User: A tryptophan on one helix of my target, an AfsR/SARP family transcriptional regulator from Actinomycetes, lies against a 79-residue minibinder with two helices.

The target: MCADERRSTTVPDLLPLEDDLLPDWDEEWLAMERESFRQLRLHALERVAAESCDRGRFTDALSAGLCAVRSEPLRESAHRTVIAVHLAEGNFAEALRQYDGYRRLLAHELGLPPSPAIDRMLGPLLDRPADLR

The starting binder: MRERERERERERERRRRRAIAELFEQARHLGRIFLREADNTDDPEAARFYLRKAREVIRVLRRVLRRVLEIEERERRRR

Modelled complex:
């Protein structure tokens, strides 16, 4: 057994996080509480992914990040989390594929481009001739 | 037709109780994750962020349960 088990960080059980609060209820007040809980869930997944990634646990990090993307596909920070994991693992094609999928979805659903924050993540990866990317 | 309506009402109540129990489990699980991450991080700002999130989980749980209990009490008084 290695010393890293002393500070073990585990990917949370992702199955309990798939349902909304009180999924069988249809109450107006519950929508705001469901949104609050969803945001807490998403923050937890993104932080667990980042922590796992920092420890070199890339499979766990990717699992948590992809759970966040599946839960909220238009959430840029979830995609940045997955992209960061791919970049840290050296999977540059996968990082670009995740970015392109997000860009297309965002354009289709909202007519918006991704923010500069996600573009800056990929800029160092594409540190070749300065072109119009 | 009132028998089927009563059966559907009892089914809704059972589903509601199960959903509340699942809500408790999800809230406990999520709160423990935030507390564990707060303890594991070397960044004091991240630790404070996680501790705030753990507290917010509990507040959501309390608000939801309070509303559920208030709604059940009103329905019981109508009948």
């Amino acid at each position: 057994m290695c010393a890293d088990e002393r500070r073990s960080t585990t990917v949370p059980d992702l199955l309990p996080l798939e349902d909304d609060l009180l999924p069988d209820w249809d109450e107006e007040w519950l929508a705001m509480e469901r949104e609050s809980f969803r945001q807490l869930r998403l923050h937890a997944l993104e932080r667990v992914a980042a922590e796992s990634c920092d420890r070199g646990r890339f499979t766990d990090a990717l699992s948590a990040g992809l759970c966040a993307v599946r839960s909220e596909p238009l959430r840029e920070s979830a995609h940045r989390t997955v992209i960061a994991v791919h970049l840290a693992e050296g999977n540059f094609a996968e990082a670009l594929r995740q970015y392109d999928g997000y860009r297309r979805l965002l354009a289709h659903e909202l007519g918006l481009p991704p923010s500069p924050a996600i573009d800056r993540m990929l800029g160092p990866l594409l540190d070749r001739p300065a072109d119009l990317r | 037709m009132r028998e089927r309506e009563r059966e559907r009402e009892r089914e809704r109540e059972r589903r509601r109780r199960r959903a509340i129990a699942e809500l408790f489990e999800q809230a406990r699980h999520l709160g423990r994750i935030f507390l564990r991450e707060a303890d594991n991080t070397d960044d004091p700002e991240a630790a404070r962020f996680y501790l705030r999130k753990a507290r917010e989980v509990i507040r959501v749980l309390r608000r939801v349960l309070r509303r559920v209990l208030e709604i059940e009490e009103r329905e019981r008084r109508r009948r």

Reply: That tryptophan is the target's Trp29. All structures and binding outcomes here come from computation, not measurement. Each variant is compared with the reference, the best design so far.

User: Should I expect mutating the binder's aspartate 42 to glycine to leave binding intact, or change it?

Reply: Leave it intact, by prediction. Neither residue makes a lasting contact from this loop between the helices. The starting design remains the reference.

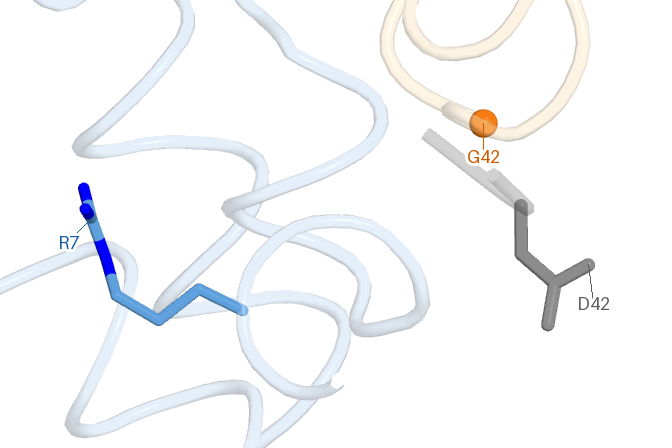
Aspartate 42 to glycine near the target's Arg7, with old side chains gray, new ones orange and target residues blue. Only one of the repeated predictions is pictured each time, with dashes for its possible hydrogen bonds; the description keeps to bonds found in a majority of the models.

User: Does the glutamate 56 to serine variant still hold onto the target as well as before?

Reply: Yes, about as well in the model. Both residues rest on the target's Leu40 from the second helix, so that contact seems not to need a charge. The reference stays.

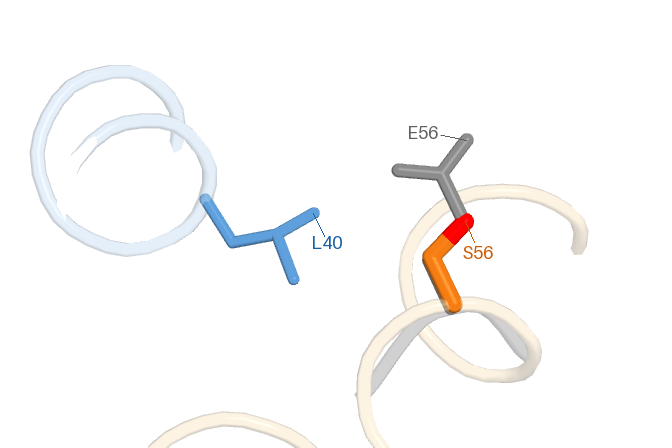
Glutamate 56 to serine, with the target's Leu40.

User: Is complex formation favoured or disfavoured by arginine 16 to tyrosine?

Reply: Strongly disfavoured, the prediction says, and the variant has no reliable placement on the target. Arg16, in the first helix, has no persistent contact in the reference, so contacts don't explain this. The arginine is kept.

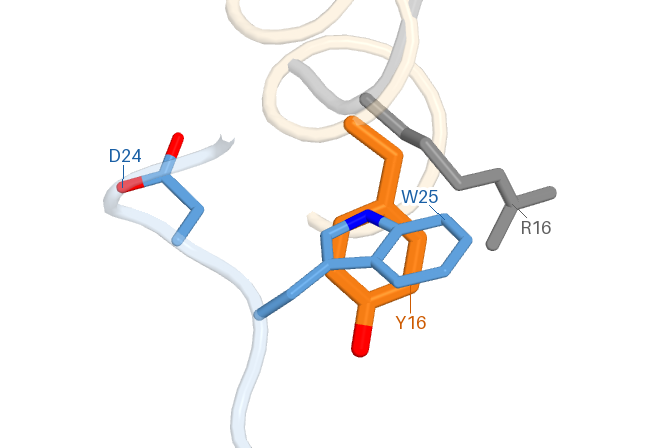
Arginine 16 to tyrosine, overlaid on the reference pose, with the target's Asp24 and Trp25.

User: Tell me what arginine 15 to phenylalanine, phenylalanine 49 to leucine and valine 64 to lysine together do to affinity.

Reply: They lower predicted affinity sharply, and the binding geometry becomes uncertain. In the reference, Arg15 grazes the target's Asp24, Phe49 lies against its His43, and Val64 nestles among its Trp29, Leu30 and Glu33. Putting a charge in that largely nonpolar spot could be costly, but no mutation is isolated here. None is kept.

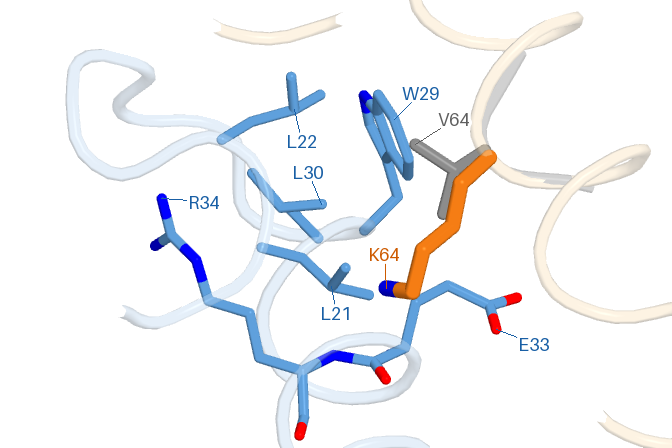
Valine 64 to lysine, overlaid on the reference pose, with the target's Trp29, Leu30 and Glu33.

User: Should I expect arginine 67 to tyrosine to preserve binding, or change it?

Reply: Change it, much for the worse in the model. Arg67 lies against the target's Trp29 from the second helix, whereas the tyrosine variant finds no dependable pose. An aromatic ring apparently cannot replace the flexible, positive side chain, which stays.

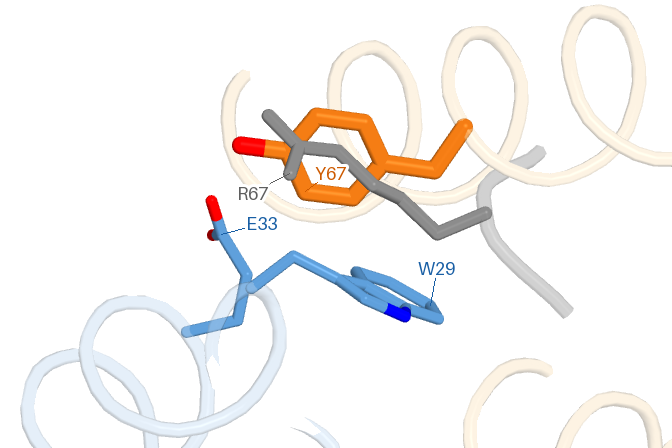
Arginine 67 to tyrosine, with the target's Trp29 and Glu33.

User: Does the arginine 67 to glutamate variant hold on as well as the reference?

Reply: No, it is predicted to hold on far less well, again without a trustworthy pose. Both replacements remove a positive charge, which may suit the ring of the target's Trp29 and its nearby Glu33. The reference is unchanged.

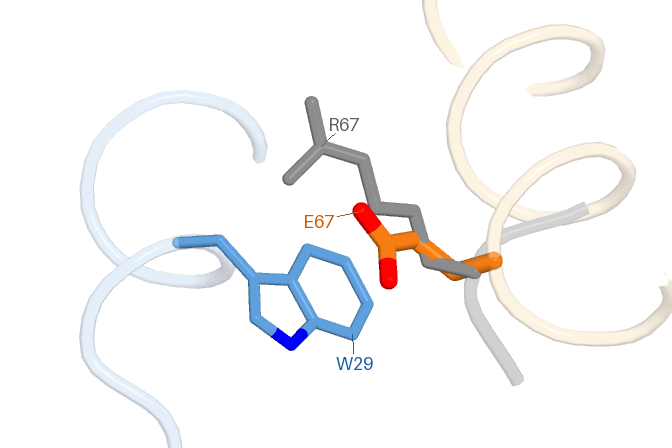
Arginine 67 to glutamate, overlaid on the reference pose, with the target's Trp29.

User: Is complex formation favoured or disfavoured by histidine 29 to glutamate, isoleucine 33 to valine and glutamate 37 to leucine?

Reply: Favoured, as computed, and this variant becomes the reference. All lie in the first helix. Glu37 sits close to the target's like-charged Glu51, while Leu37 settles against its Arg47 and Val48. Ile33 only brushes the target's Ala44 and Val48, while Val33 meets its Leu14 and Leu15. Glu29 gives up the histidine's hydrogen bond to the backbone of the target's Asp13.

Elsewhere, the binder's Asp39 gains a salt bridge to Arg7, and its Asn40 and Tyr50 gain hydrogen bonds to Arg55 and Glu51, respectively. Trading repulsion for nonpolar packing plausibly helps, though the mutations share the credit.

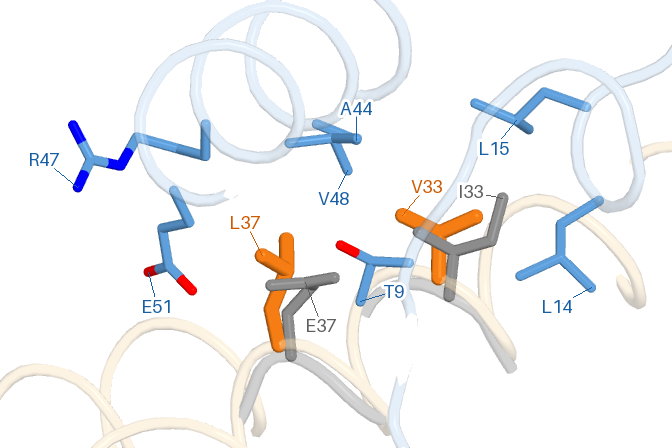
Isoleucine 33 to valine and glutamate 37 to leucine, with the target's Leu14, Leu15, Arg47, Val48 and Glu51.

User: Tell me what the binder's leucine 30 to alanine does to affinity.

Reply: It lowers predicted affinity. Leu30 spans the target's Phe37, Leu40 and Arg41, but alanine reaches only Phe37, probably leaving that surface underfilled. Contacts also shift elsewhere, with the links to the target's Arg7 and Arg55 lost. Leucine stays.

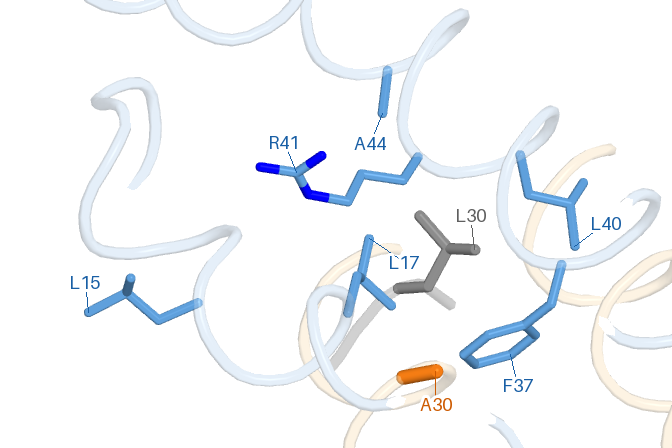
Leucine 30 to alanine, with the target's Phe37, Leu40 and Arg41.

User: Should I expect aspartate 39 to glutamate, valine 64 to alanine and arginine 67 to lysine to leave binding intact, or change it?

Reply: Leave it about intact, in the prediction. Glu39 loses the salt bridge to the target's Arg7, and Ala64 retains Glu33 but not Trp29 or Leu30. Lys67 still lies on Trp29, adding a hydrogen bond to its backbone and a salt bridge to Glu33. That fits a preference for positive charge at 67, though gains may be masking losses. The reference stands.

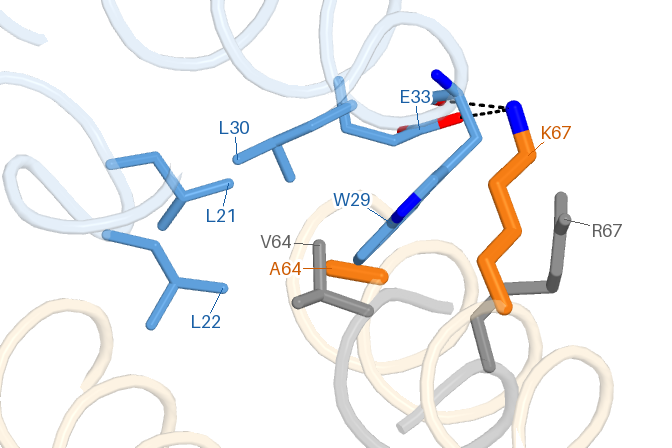
Valine 64 to alanine and arginine 67 to lysine, with the target's Trp29, Leu30 and Glu33.

User: With arginine 15 to tryptophan, arginine 32 to tyrosine and leucine 37 to phenylalanine, does the variant hold on as well as before?

Reply: No, its modelled hold is far weaker. Trp15 touches the target's Trp25 as the arginine does, and Tyr32 loses a faint contact with its Leu14. The binder's Phe37 keeps the target's Val48 but loses Arg47, and the contacts with Arg7 go too. The ring may fit poorly at 37, but any of the mutations could be responsible. All are dropped.

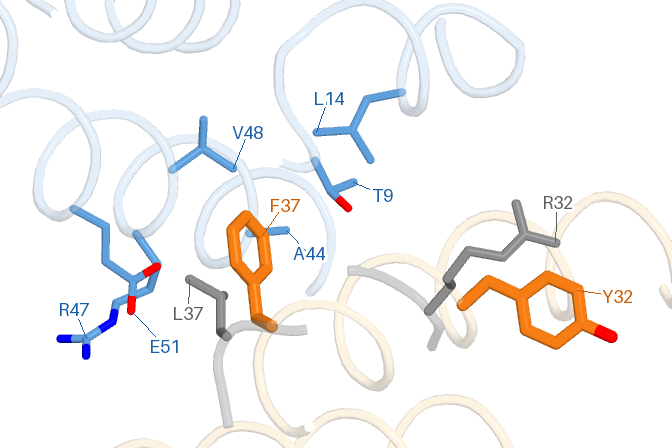
Leucine 37 to phenylalanine and arginine 32 to tyrosine, with the target's Leu14, Arg47 and Val48.

User: Is complex formation favoured or disfavoured by arginine 36 to alanine?

Reply: Neither; predicted formation is essentially unaffected. Arg36 only skims the target's Leu14, so alanine seems to give up little by making no regular contact. The reference stays.

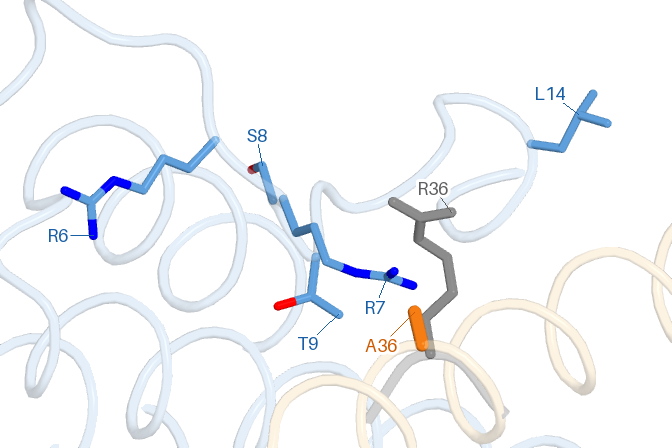
Arginine 36 to alanine, with the target's Thr9 and Leu14.

User: Tell me what glutamate 25 to phenylalanine, arginine 36 to glutamate and aspartate 39 to asparagine do to affinity.

Reply: They leave computed affinity about unchanged and are not adopted. Phe25 gains a contact with the target's Pro16, Glu36 grazes its Thr9, and Asn39 trades the Arg7 salt bridge for a light touch on Arg6. That bridge looks dispensable, unless the new packing compensates.

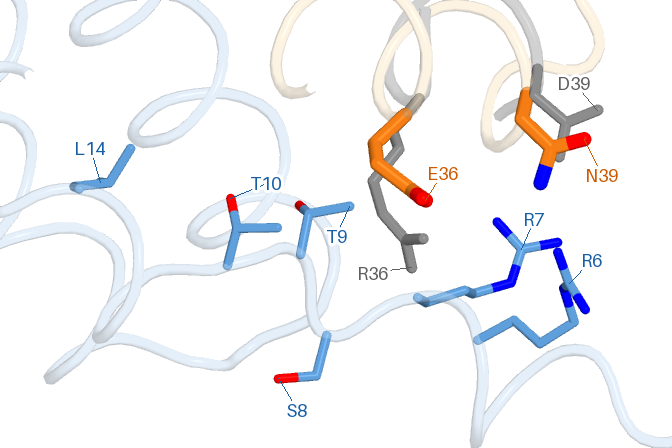
Arginine 36 to glutamate and aspartate 39 to asparagine, with the target's Arg6, Arg7 and Thr9.

User: Should I expect valine 68 to phenylalanine to leave binding intact, or change it?

Reply: Change it, for the better by prediction, making this the reference. From the second helix, Val68 touches only the target's Trp25, while Phe68 reaches Leu22, Trp25 and Trp29. The larger ring probably fills this aromatic, nonpolar patch better. The gain comes despite lost contacts at the binder's Leu23, Asp39 and Val60.

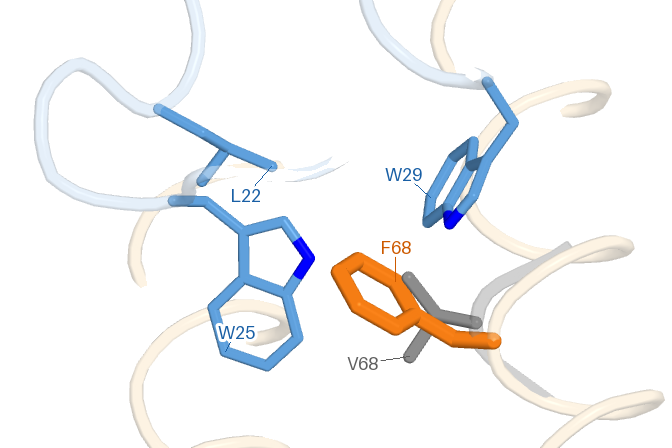
Valine 68 to phenylalanine, with the target's Leu22, Trp25 and Trp29.

User: Does the variant with leucine 30 to tyrosine, phenylalanine 34 to leucine and valine 57 to methionine still hold on as well?

Reply: No, it is expected to hold on less well. Tyr30 hydrogen-bonds to the backbone of the target's Pro16 and Asp19, but leaves its Leu40 and Arg41. Leu34 loses the phenylalanine's contact with Leu40 and hardly reaches Ala44. Met57 packs against the target's Phe37, Leu40 and Arg41, a surface valine only grazes. The new contacts seem not to repay the disturbed packing, though blame cannot be divided. The reference remains.

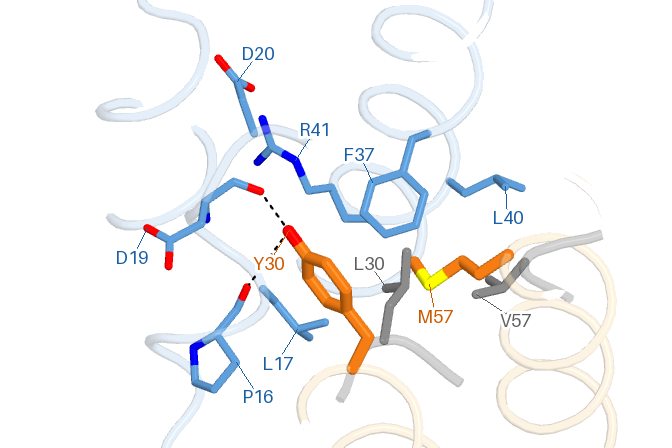
Leucine 30 to tyrosine and valine 57 to methionine, with the target's Pro16, Asp19, Phe37, Leu40 and Arg41.

User: Is complex formation favoured or disfavoured by leucine 37 to methionine?

Reply: Disfavoured, in the model. Methionine keeps the target's Arg47 and Val48 and adds Glu51, so lost contacts are not the explanation. Leucine's compact, branched shape may simply fit better, and it stays.

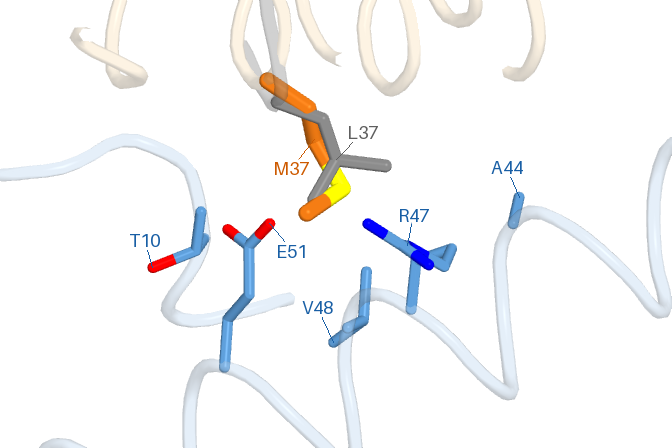
Leucine 37 to methionine, with the target's Arg47, Val48 and Glu51.

User: Tell me what valine 33 to leucine does to affinity.

Reply: It leaves predicted affinity much the same. In this reference, Val33 lightly touches the target's Leu17, Ala44 and Val48. Leucine sits firmly against those and Leu14, while the binder's Tyr50 stops packing against Arg47. The extra contact brings no clear benefit, so valine stays.

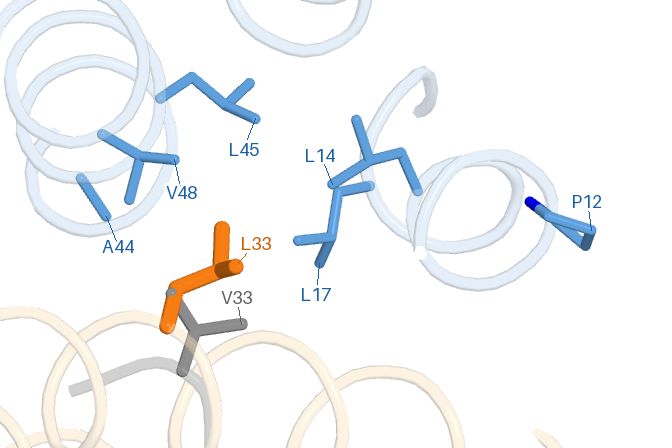
Valine 33 to leucine, with the target's Leu14, Leu17, Ala44 and Val48.

User: Which design is best overall?

Reply: The one combining histidine 29 to glutamate, isoleucine 33 to valine, glutamate 37 to leucine and valine 68 to phenylalanine. It is predicted to bind far better than the start, with a confidently modelled interface.

Its sequence: MRERERERERERERRRRRAIAELFEQARELGRVFLRLADNTDDPEAARFYLRKAREVIRVLRRVLRRFLEIEERERRRR

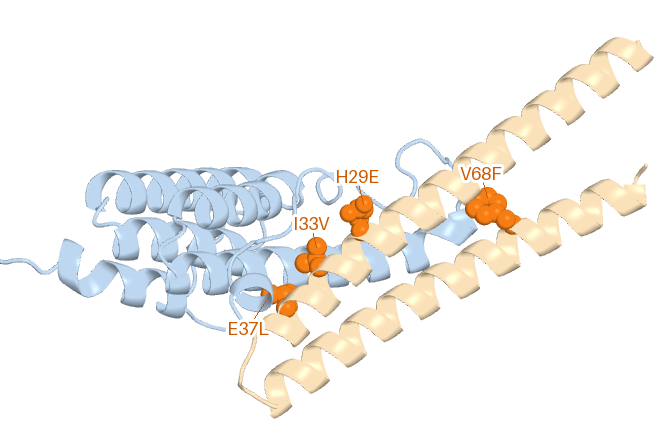
The final complex, with the target pale blue, the binder pale orange and side chains differing from the start as orange spheres.

User: What does this target want from a binder?

Reply: The predictions favour well-fitted nonpolar side chains: phenylalanine at binder position 68 against the target's Leu22, Trp25 and Trp29, leucine at 30 across its Phe37, Leu40 and Arg41, and leucine at 37 against its Arg47 and Val48. The binder's Phe34 and Val64 extend that packing, though neither is tested alone. Position 67 appears to want a positive side chain beside Trp29, while 33, 36, 42 and 56 tolerate the substitutions tried.

The predictions argue against alanine at 30, methionine at 37, tyrosine at 16, and tyrosine or glutamate at 67. Less certainly, they disfavour an acid or a ring at 37 and lysine at 64. Added contacts alone do not ensure better predicted binding.